An exposed hydrophobic patch bordered by charged residues poses a double problem: a binder must cover the nonpolar side chains closely without stranding the charges away from water. This site on an anti-sigma factor antagonist from Actinomycetes, formed by helices and adjoining loops, posed that problem for a nanobody. All structures and binding changes were computed, not measured at the bench.

Target sequence: MTAIENADRPGRLSFAHHVVDGIRVVTMRGEIDHDVKDLFEEALLTGGDGAPPPRIVVDLGGVTFMDSSGINVLVAAHRRVSGERGWLRIAAAQESVLRVLQLVGVDTFIPCHPAIEQALSG

Starting nanobody, numbered sequentially rather than by an antibody scheme: QVQLVESGGGLVQAGGSLRLSCAASGFTSSLFAFAWFRRAPGKEREFVAAILLEDGTTFYTDSVKGRFTISRDHAKNTVSLQMNSLRPEDTAVYYCATLEKDTGGIYWGQGTRVTVSA

A model of the two together, with the target as the first chain:
């Protein structure tokens, strides 16, 4: 399991991940904007164990803000994982973030669940 | 306060085209995105298309891909929906929506009716 990284600045994005029954759960904390776009992309797309098909739950429970940079990373990650016959699901998005995802329609093709347990059961 | 005014709806024959417009005013901070939703008779409102204003990234529901194009007019804070190859199933009231960047507020227009006849 990877420990939380980059937690030493206010507003910085940090993440940790672990595996549950072959599913990689990526837990995010902070704000997702242009300044942390590359870190967010790295958290989602790097560090997999290489076992196809990739199955990822993105836990957004600690994420208080997301802009277009974060949405673009989610869409790109979804496309990549789906192309490898896997899936990506969102868990626990706060109301502010969920509203953004719903406004742009991301929730129609990336499942959004209220809790990690529901996202794992799919 | 934020106001959205849709225009361009009307009656058109199947296979025809319409262009919808949405003008935003009264916002106090930058807008994040525009979206179009539609409500067919007897159904719930469904997502049609969206555009992110920072970089122009667009999203479409599957049933309209290749037929509808969302675009923005930077000079007027307007968004348009070009609707080609219209089908009777596209008959609905079309609503514009926007998200204010700093507040996260979501605002809706009153809607414009599109009727596609066989």
């Amino acid at each position: 399991m990877t420990a939380i990284e980059n937690a030493d600045r206010p507003g910085r994005l940090s993440f940790a991940h672990h595996v549950v029954d072959g599913i990689r759960v990526v837990t995010m904390r902070g704000e997702i904007d242009h300044d942390v776009k590359d870190l967010f992309e790295e958290a989602l797309l790097t560090g997999g164990d290489g076992a196809p098909p990739p199955r990822i739950v993105v836990d957004l429970g600690g994420v208080t803000f997301m802009d277009s940079s974060g949405i673009n990373v989610l869409v790109a990650a979804h496309r990549r994982v789906s192309g490898e016959r896997g899936w990506l699901r969102i868990a626990a998005a706060q109301e502010s973030v969920l509203r953004v995802l719903q406004l742009v329609g991301v929730d129609t093709f990336i499942p959004c669940h209220p809790a990690i347990e529901q996202a794992l059961s799919g | 306060q934020v106001q959205l005014v849709e225009s361009g709806g009307g009656l058109v024959q199947a296979g025809g085209s319409l262009r919808l417009s949405c003008a935003a005013s009264g916002f106090t901070s930058s807008l994040f995105a525009f979206a179009w939703f539609r409500r067919a008779p007897g159904k719930e409102r469904e997502f049609v298309a969206a555009i992110l204003l920072e970089d122009g990234t667009t999203f479409y529901t599957d049933s309209v891909k290749g037929r509808f194009t969302i675009s923005r007019d930077h000079a007027k804070n307007t968004v348009s929906l070009q609707m080609n190859s219209l089908r009777p199933e596209d008959t609905a009231v079309y609503y514009c929506a926007t998200l204010e960047k700093d507040t996260g507020g979501i605002y809706w227009g009153q809607g414009t009716r599109v009727t596609v006849s066989a």

The first design made the substitution Ala97Val at the base of CDR3, where alanine grazed target Leu103. Predicted affinity fell sharply, and no reliable binding pose emerged. Valine's branch may have lacked room.

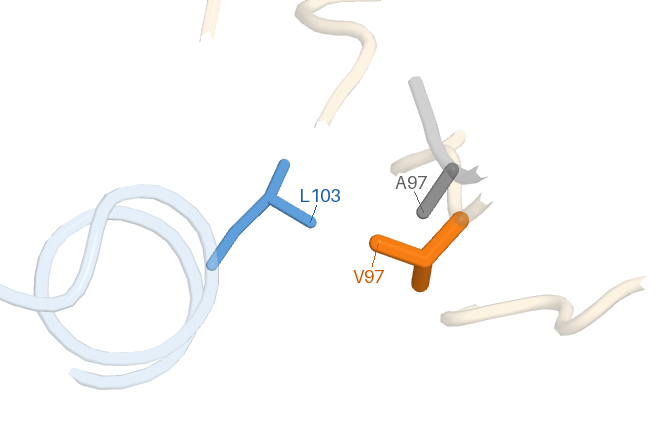
Ala97Val beside target Leu103, with the old side chain gray, the new one orange and the target blue. Each close-up shows one of several predicted models, with close polar atoms joined by dashes; the discussion ignores those that don't recur across predictions.

Ala35Ile enlarged a CDR1 residue that rested against target Leu103. Computed binding went down steeply, and the complex could not be modelled with confidence, suggesting that alanine already filled the available space.

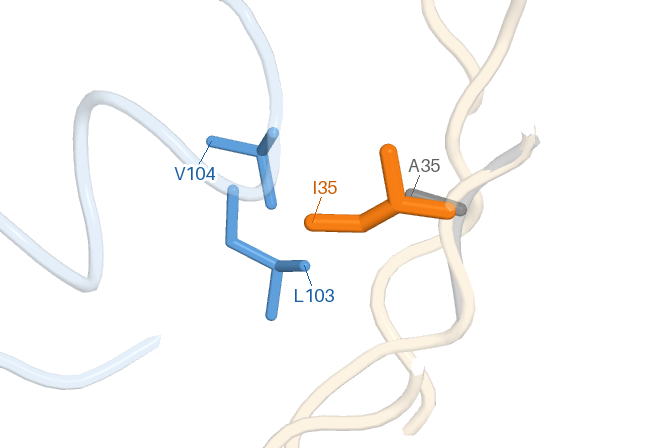
Ala35Ile, laid onto the parent's pose, with target Leu103 and Val104.

Phe32Thr/Ala50Lys replaced a CDR1 ring touching target Asp67, Ser68, Ile71 and Val100, and a CDR2 methyl touching target Val104. The design was far inferior by the score and had no dependable pose. Burying lysine's charge was a plausible cost, but neither substitution was tested alone.

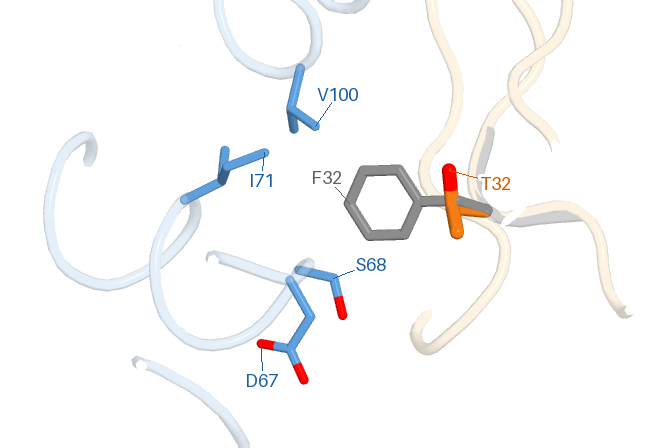
Phe32Thr, laid onto the parent's pose, with target Asp67, Ser68, Ile71 and Val100.

Ala50Phe put an aromatic ring in place of that same methyl against target Val104. Predicted affinity fell a long way, leaving the binding mode uncertain. Since phenylalanine is nonpolar, size was the likelier problem here.

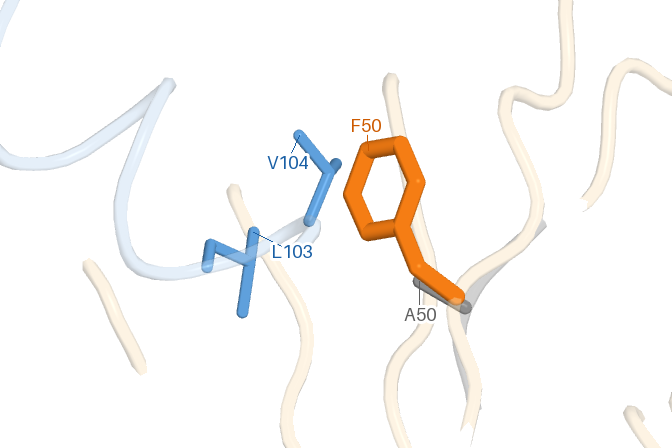
Ala50Phe, laid onto the parent's pose, with target Leu103 and Val104.

Ala35Phe revisited the alanine lying against target Leu103. Computed binding again went far down, with no trustworthy pose. A flat ring apparently fitted no better than a branched chain.

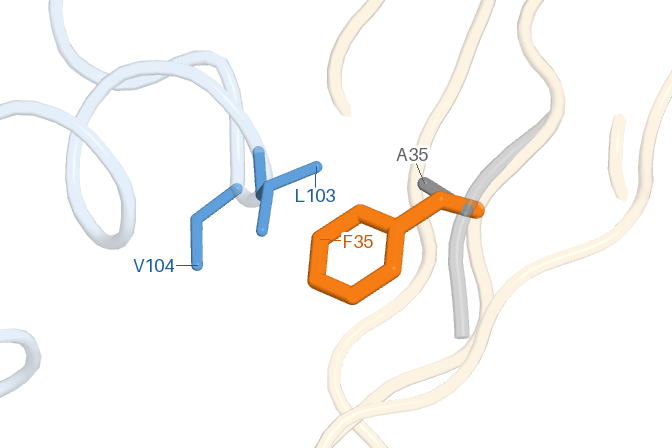
Ala35Phe with target Leu103 and Val104.

Phe32Leu/Gly105Asp changed the ring contacting target Asp67, Ser68, Ile71 and Val100, along with a CDR3 glycine that had no consistent partner. Predicted affinity rose greatly, and this design replaced the start as the parent sequence. Binder Leu32 kept the Asp67 contact, Asp105 found no stable partner, and binder Ile106 gained contact with target Leu103. A smaller residue at 32 may have eased the fit, or aspartate may have complemented nearby target Arg99; the two effects could not be separated.

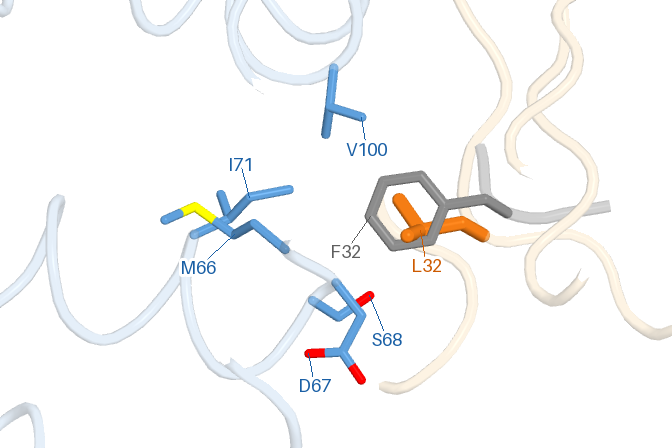
Phe32Leu with target Met66, Asp67, Ser68, Ile71 and Val100.

Leu99Trp altered a CDR3 residue seated on target Val100 and Leu103. By the score, it was far inferior to the new parent sequence. Tryptophan kept both contacts and reached target Met66, Asp67 and Ile71, while binder Leu52 picked up target Ser68. However, binder Leu32 lost target Asp67, and binder Phe59 lost target Val106. The bulky ring probably gained its reach by unseating other parts of the interface.

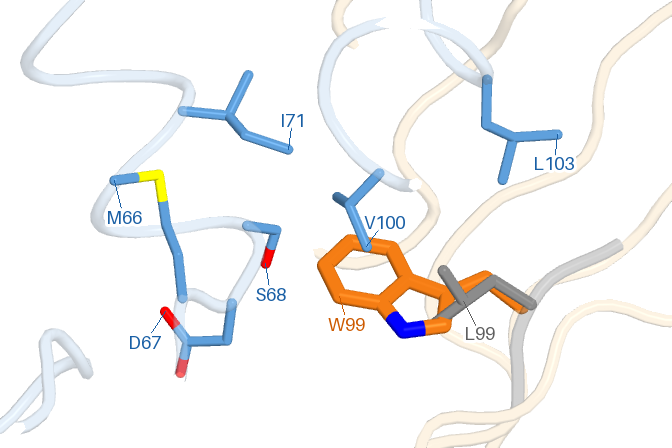
Leu99Trp with target Met66, Asp67, Ser68, Ile71, Val100 and Leu103.

Leu99Ile exchanged the same leucine, over target Val100 and Leu103, for its isomer. Computed binding went up, and the substitution joined the parent sequence. Isoleucine retained both contacts and added target Arg99, which also formed hydrogen bonds with the backbone of binder Thr103 and Gly104. Branching closer to the main chain may have steadied CDR3 in a shape suited to that arginine.

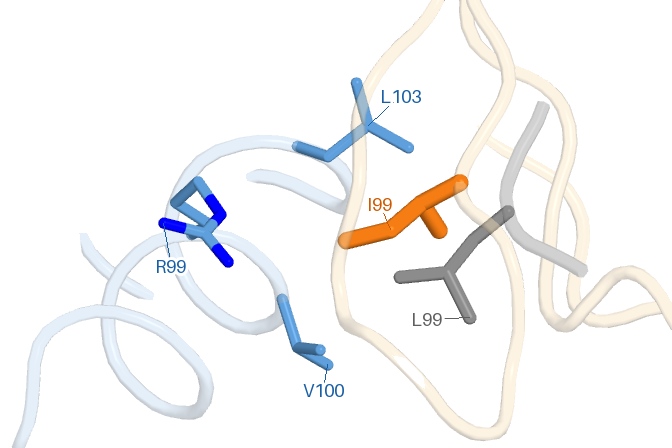
Leu99Ile with target Arg99, Val100 and Leu103.

Ala35Ile was then tried in this updated parent sequence, where the alanine still met target Leu103. Predicted affinity fell heavily, and no convincing complex formed. The intervening substitutions had seemingly opened no extra room.

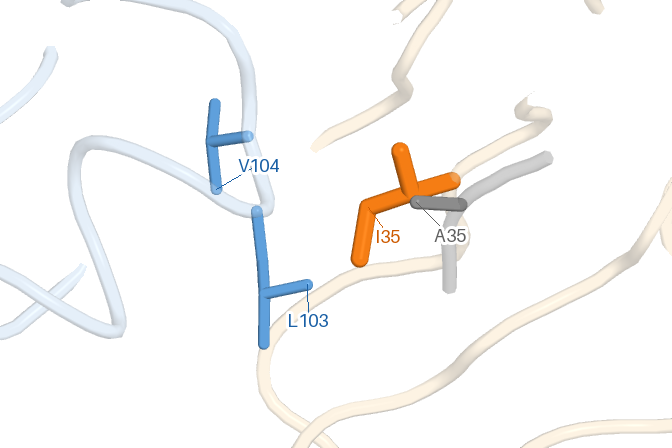
Ala35Ile with target Leu103 and Val104.

Gly104Trp added a side chain to the CDR3 glycine whose backbone bonded to target Arg99. Computed binding went down markedly. The ring lay against target Phe65, Met66, Ser96, Val97 and Val100, and binder Glu54 gained a hydrogen bond to target Ser68. Yet target Arg99 lost both backbone bonds and its contact with binder Ile99, and binder Lys101 left target Asp67. The new packing apparently could not repay the disruption around the arginine.

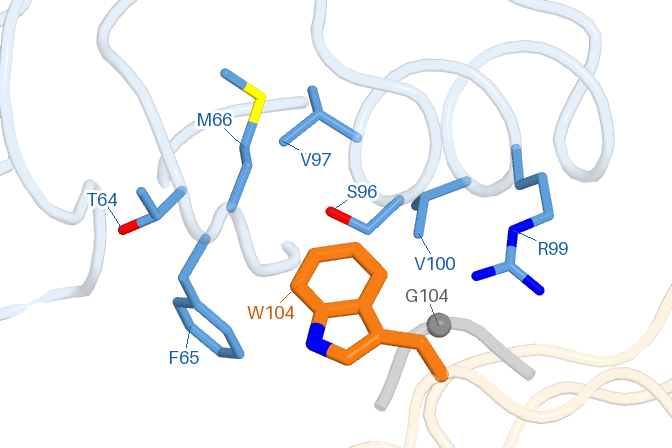
Gly104Trp with target Thr64, Phe65, Met66, Ser96, Val97, Arg99 and Val100.

Ala35Leu/Gly104Tyr changed both the alanine against target Leu103 and the glycine bonded to target Arg99. The pair proved greatly inferior by the score and yielded no reliable pose. Either substitution could have been responsible, given the earlier results at both positions.

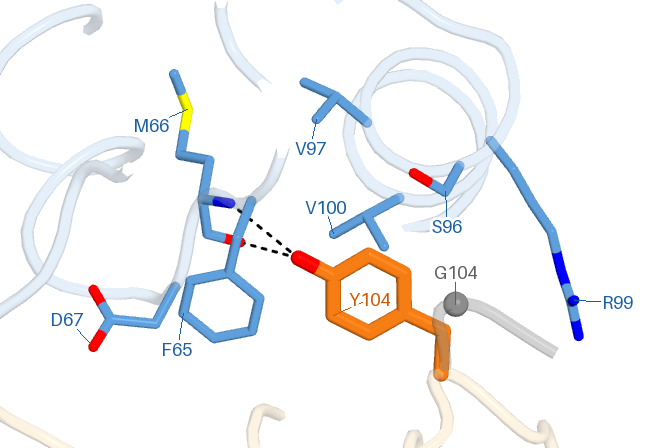
Gly104Tyr with target Phe65, Met66, Asp67, Ser96, Val97, Arg99 and Val100.

Ala33Trp/Asp55Leu replaced a CDR1 alanine that brushed target Leu103 and Val104, and a CDR2 aspartate hydrogen-bonded to target Asn72. There was a large fall in predicted affinity, and the binder could not be placed with confidence. Crowding by tryptophan, leucine's inability to form that bond, or both might explain it.

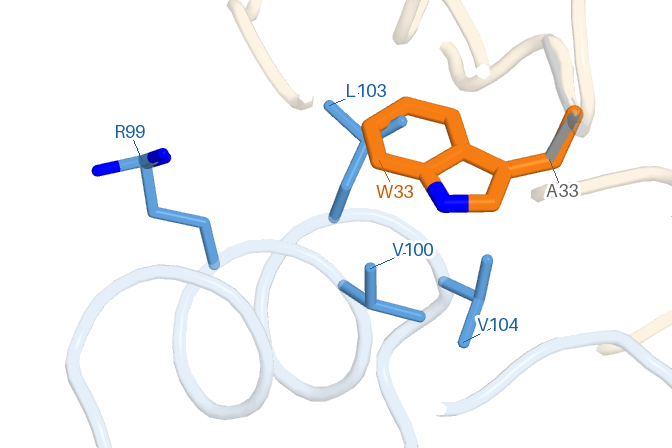
Ala33Trp, laid onto the parent's pose, with target Arg99, Val100, Leu103 and Val104.

Asp105Asn neutralized a binder residue that by now formed a salt bridge with target Arg99. Computed binding was essentially unchanged, and the parent sequence kept aspartate. Asparagine only skimmed the arginine, suggesting that the salt bridge contributed little, as is common when water competes for exposed charges.

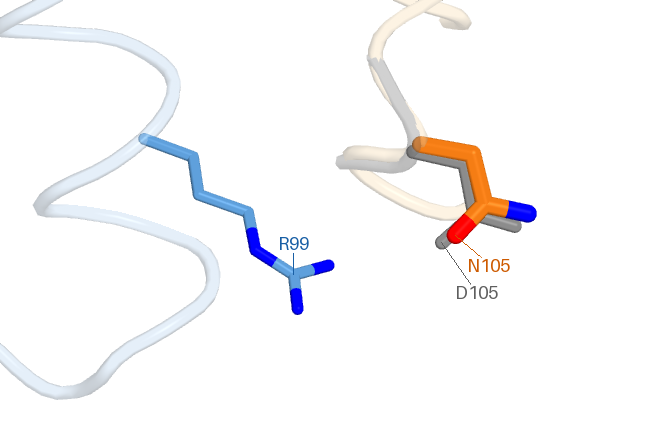
Asp105Asn with target Arg99.

Gly104Asp placed a negative charge on the residue whose backbone bonded to target Arg99. Predicted affinity fell steeply. Aspartate touched target Ser96 and binder Glu54 bonded to target Ser68, but both backbone bonds to the arginine disappeared. Binder Phe47 and Lys101 also lost target Thr108 and Asp67, respectively. With such different replacements faring poorly, the loop probably needed glycine's conformational freedom.

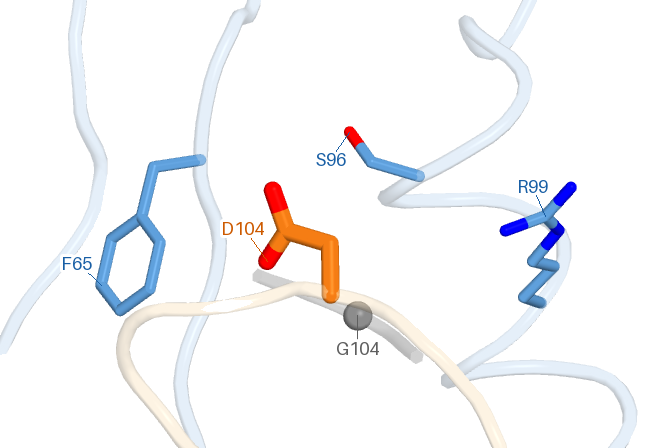
Gly104Asp with target Phe65, Ser96 and Arg99.

Asp102Arg reversed the charge of a CDR3 residue in glancing contact with target Phe65. This design was superior by the score and became the parent sequence. Arginine touched Phe65 just as lightly, so the contacts did not explain the gain. Longer-range attraction to target Asp67 was one possibility.

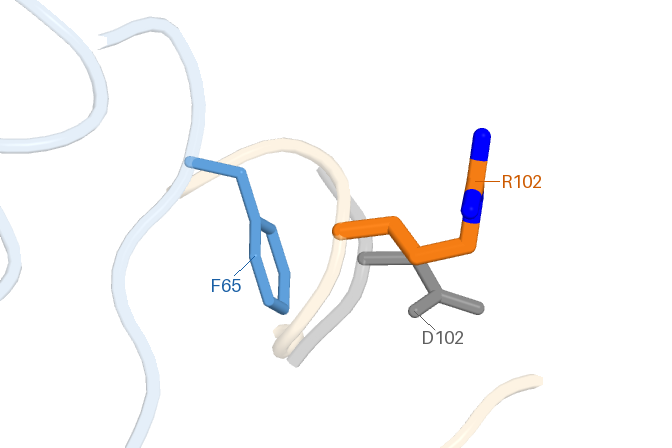
Asp102Arg with target Phe65.

Phe59Ile/Arg102Leu replaced that arginine beside target Phe65, together with a CDR2 ring spanning target Ile71, Val75, Val104, Val106 and Phe109. Computed binding went down. Binder Leu102 settled against Phe65, but binder Ile59 retained only Val104 among the ring's partners. The lost aromatic coverage was a likely cause, although removing the arginine may also have mattered.

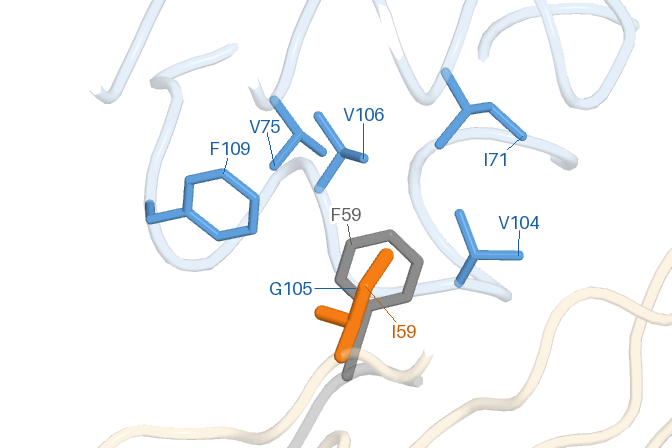
Phe59Ile with target Ile71, Val75, Val104, Gly105, Val106 and Phe109.

The best design overall carried Phe32Leu/Leu99Ile/Asp102Arg/Gly105Asp, and its predicted affinity was far above that of the start.

Its sequence: QVQLVESGGGLVQAGGSLRLSCAASGFTSSLLAFAWFRRAPGKEREFVAAILLEDGTTFYTDSVKGRFTISRDHAKNTVSLQMNSLRPEDTAVYYCATIEKRTGDIYWGQGTRVTVSA

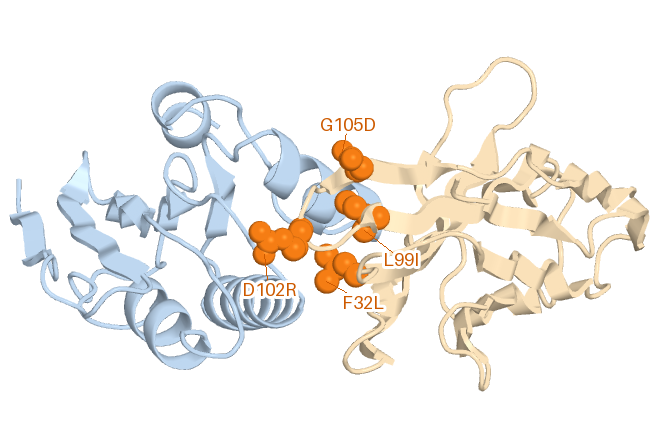
The whole final complex, with the target pale blue, the binder pale orange and side chains differing from the start as orange spheres.

Taken together, the predictions favored a close nonpolar fit around target Leu103 and Val104. Small alanines at binder positions 35 and 50 met these residues, surrounded by binder Phe37, Phe47, Leu52 and Ile106, while the ring of binder Phe59 covered the adjoining hydrophobic surface. Isoleucine was preferred at binder position 99, and leucine at 32 was favored in combination with Gly105Asp.

At the polar rim, the favored binder held target Arg99 through the CDR3 backbone, with glycine at 104, and kept its Asp55 bonded to target Asn72. Arginine was preferred to aspartate at binder position 102, whereas aspartate and asparagine served about equally at 105. The predictions argued against enlarging binder Ala35, Ala50 or Ala97, placing tryptophan at 99 or giving Gly104 a side chain. Paired substitutions cast less certain doubt on bulk at 33 and on losing the ring at 59. Extra contacts brought no predicted benefit when they displaced the existing fit.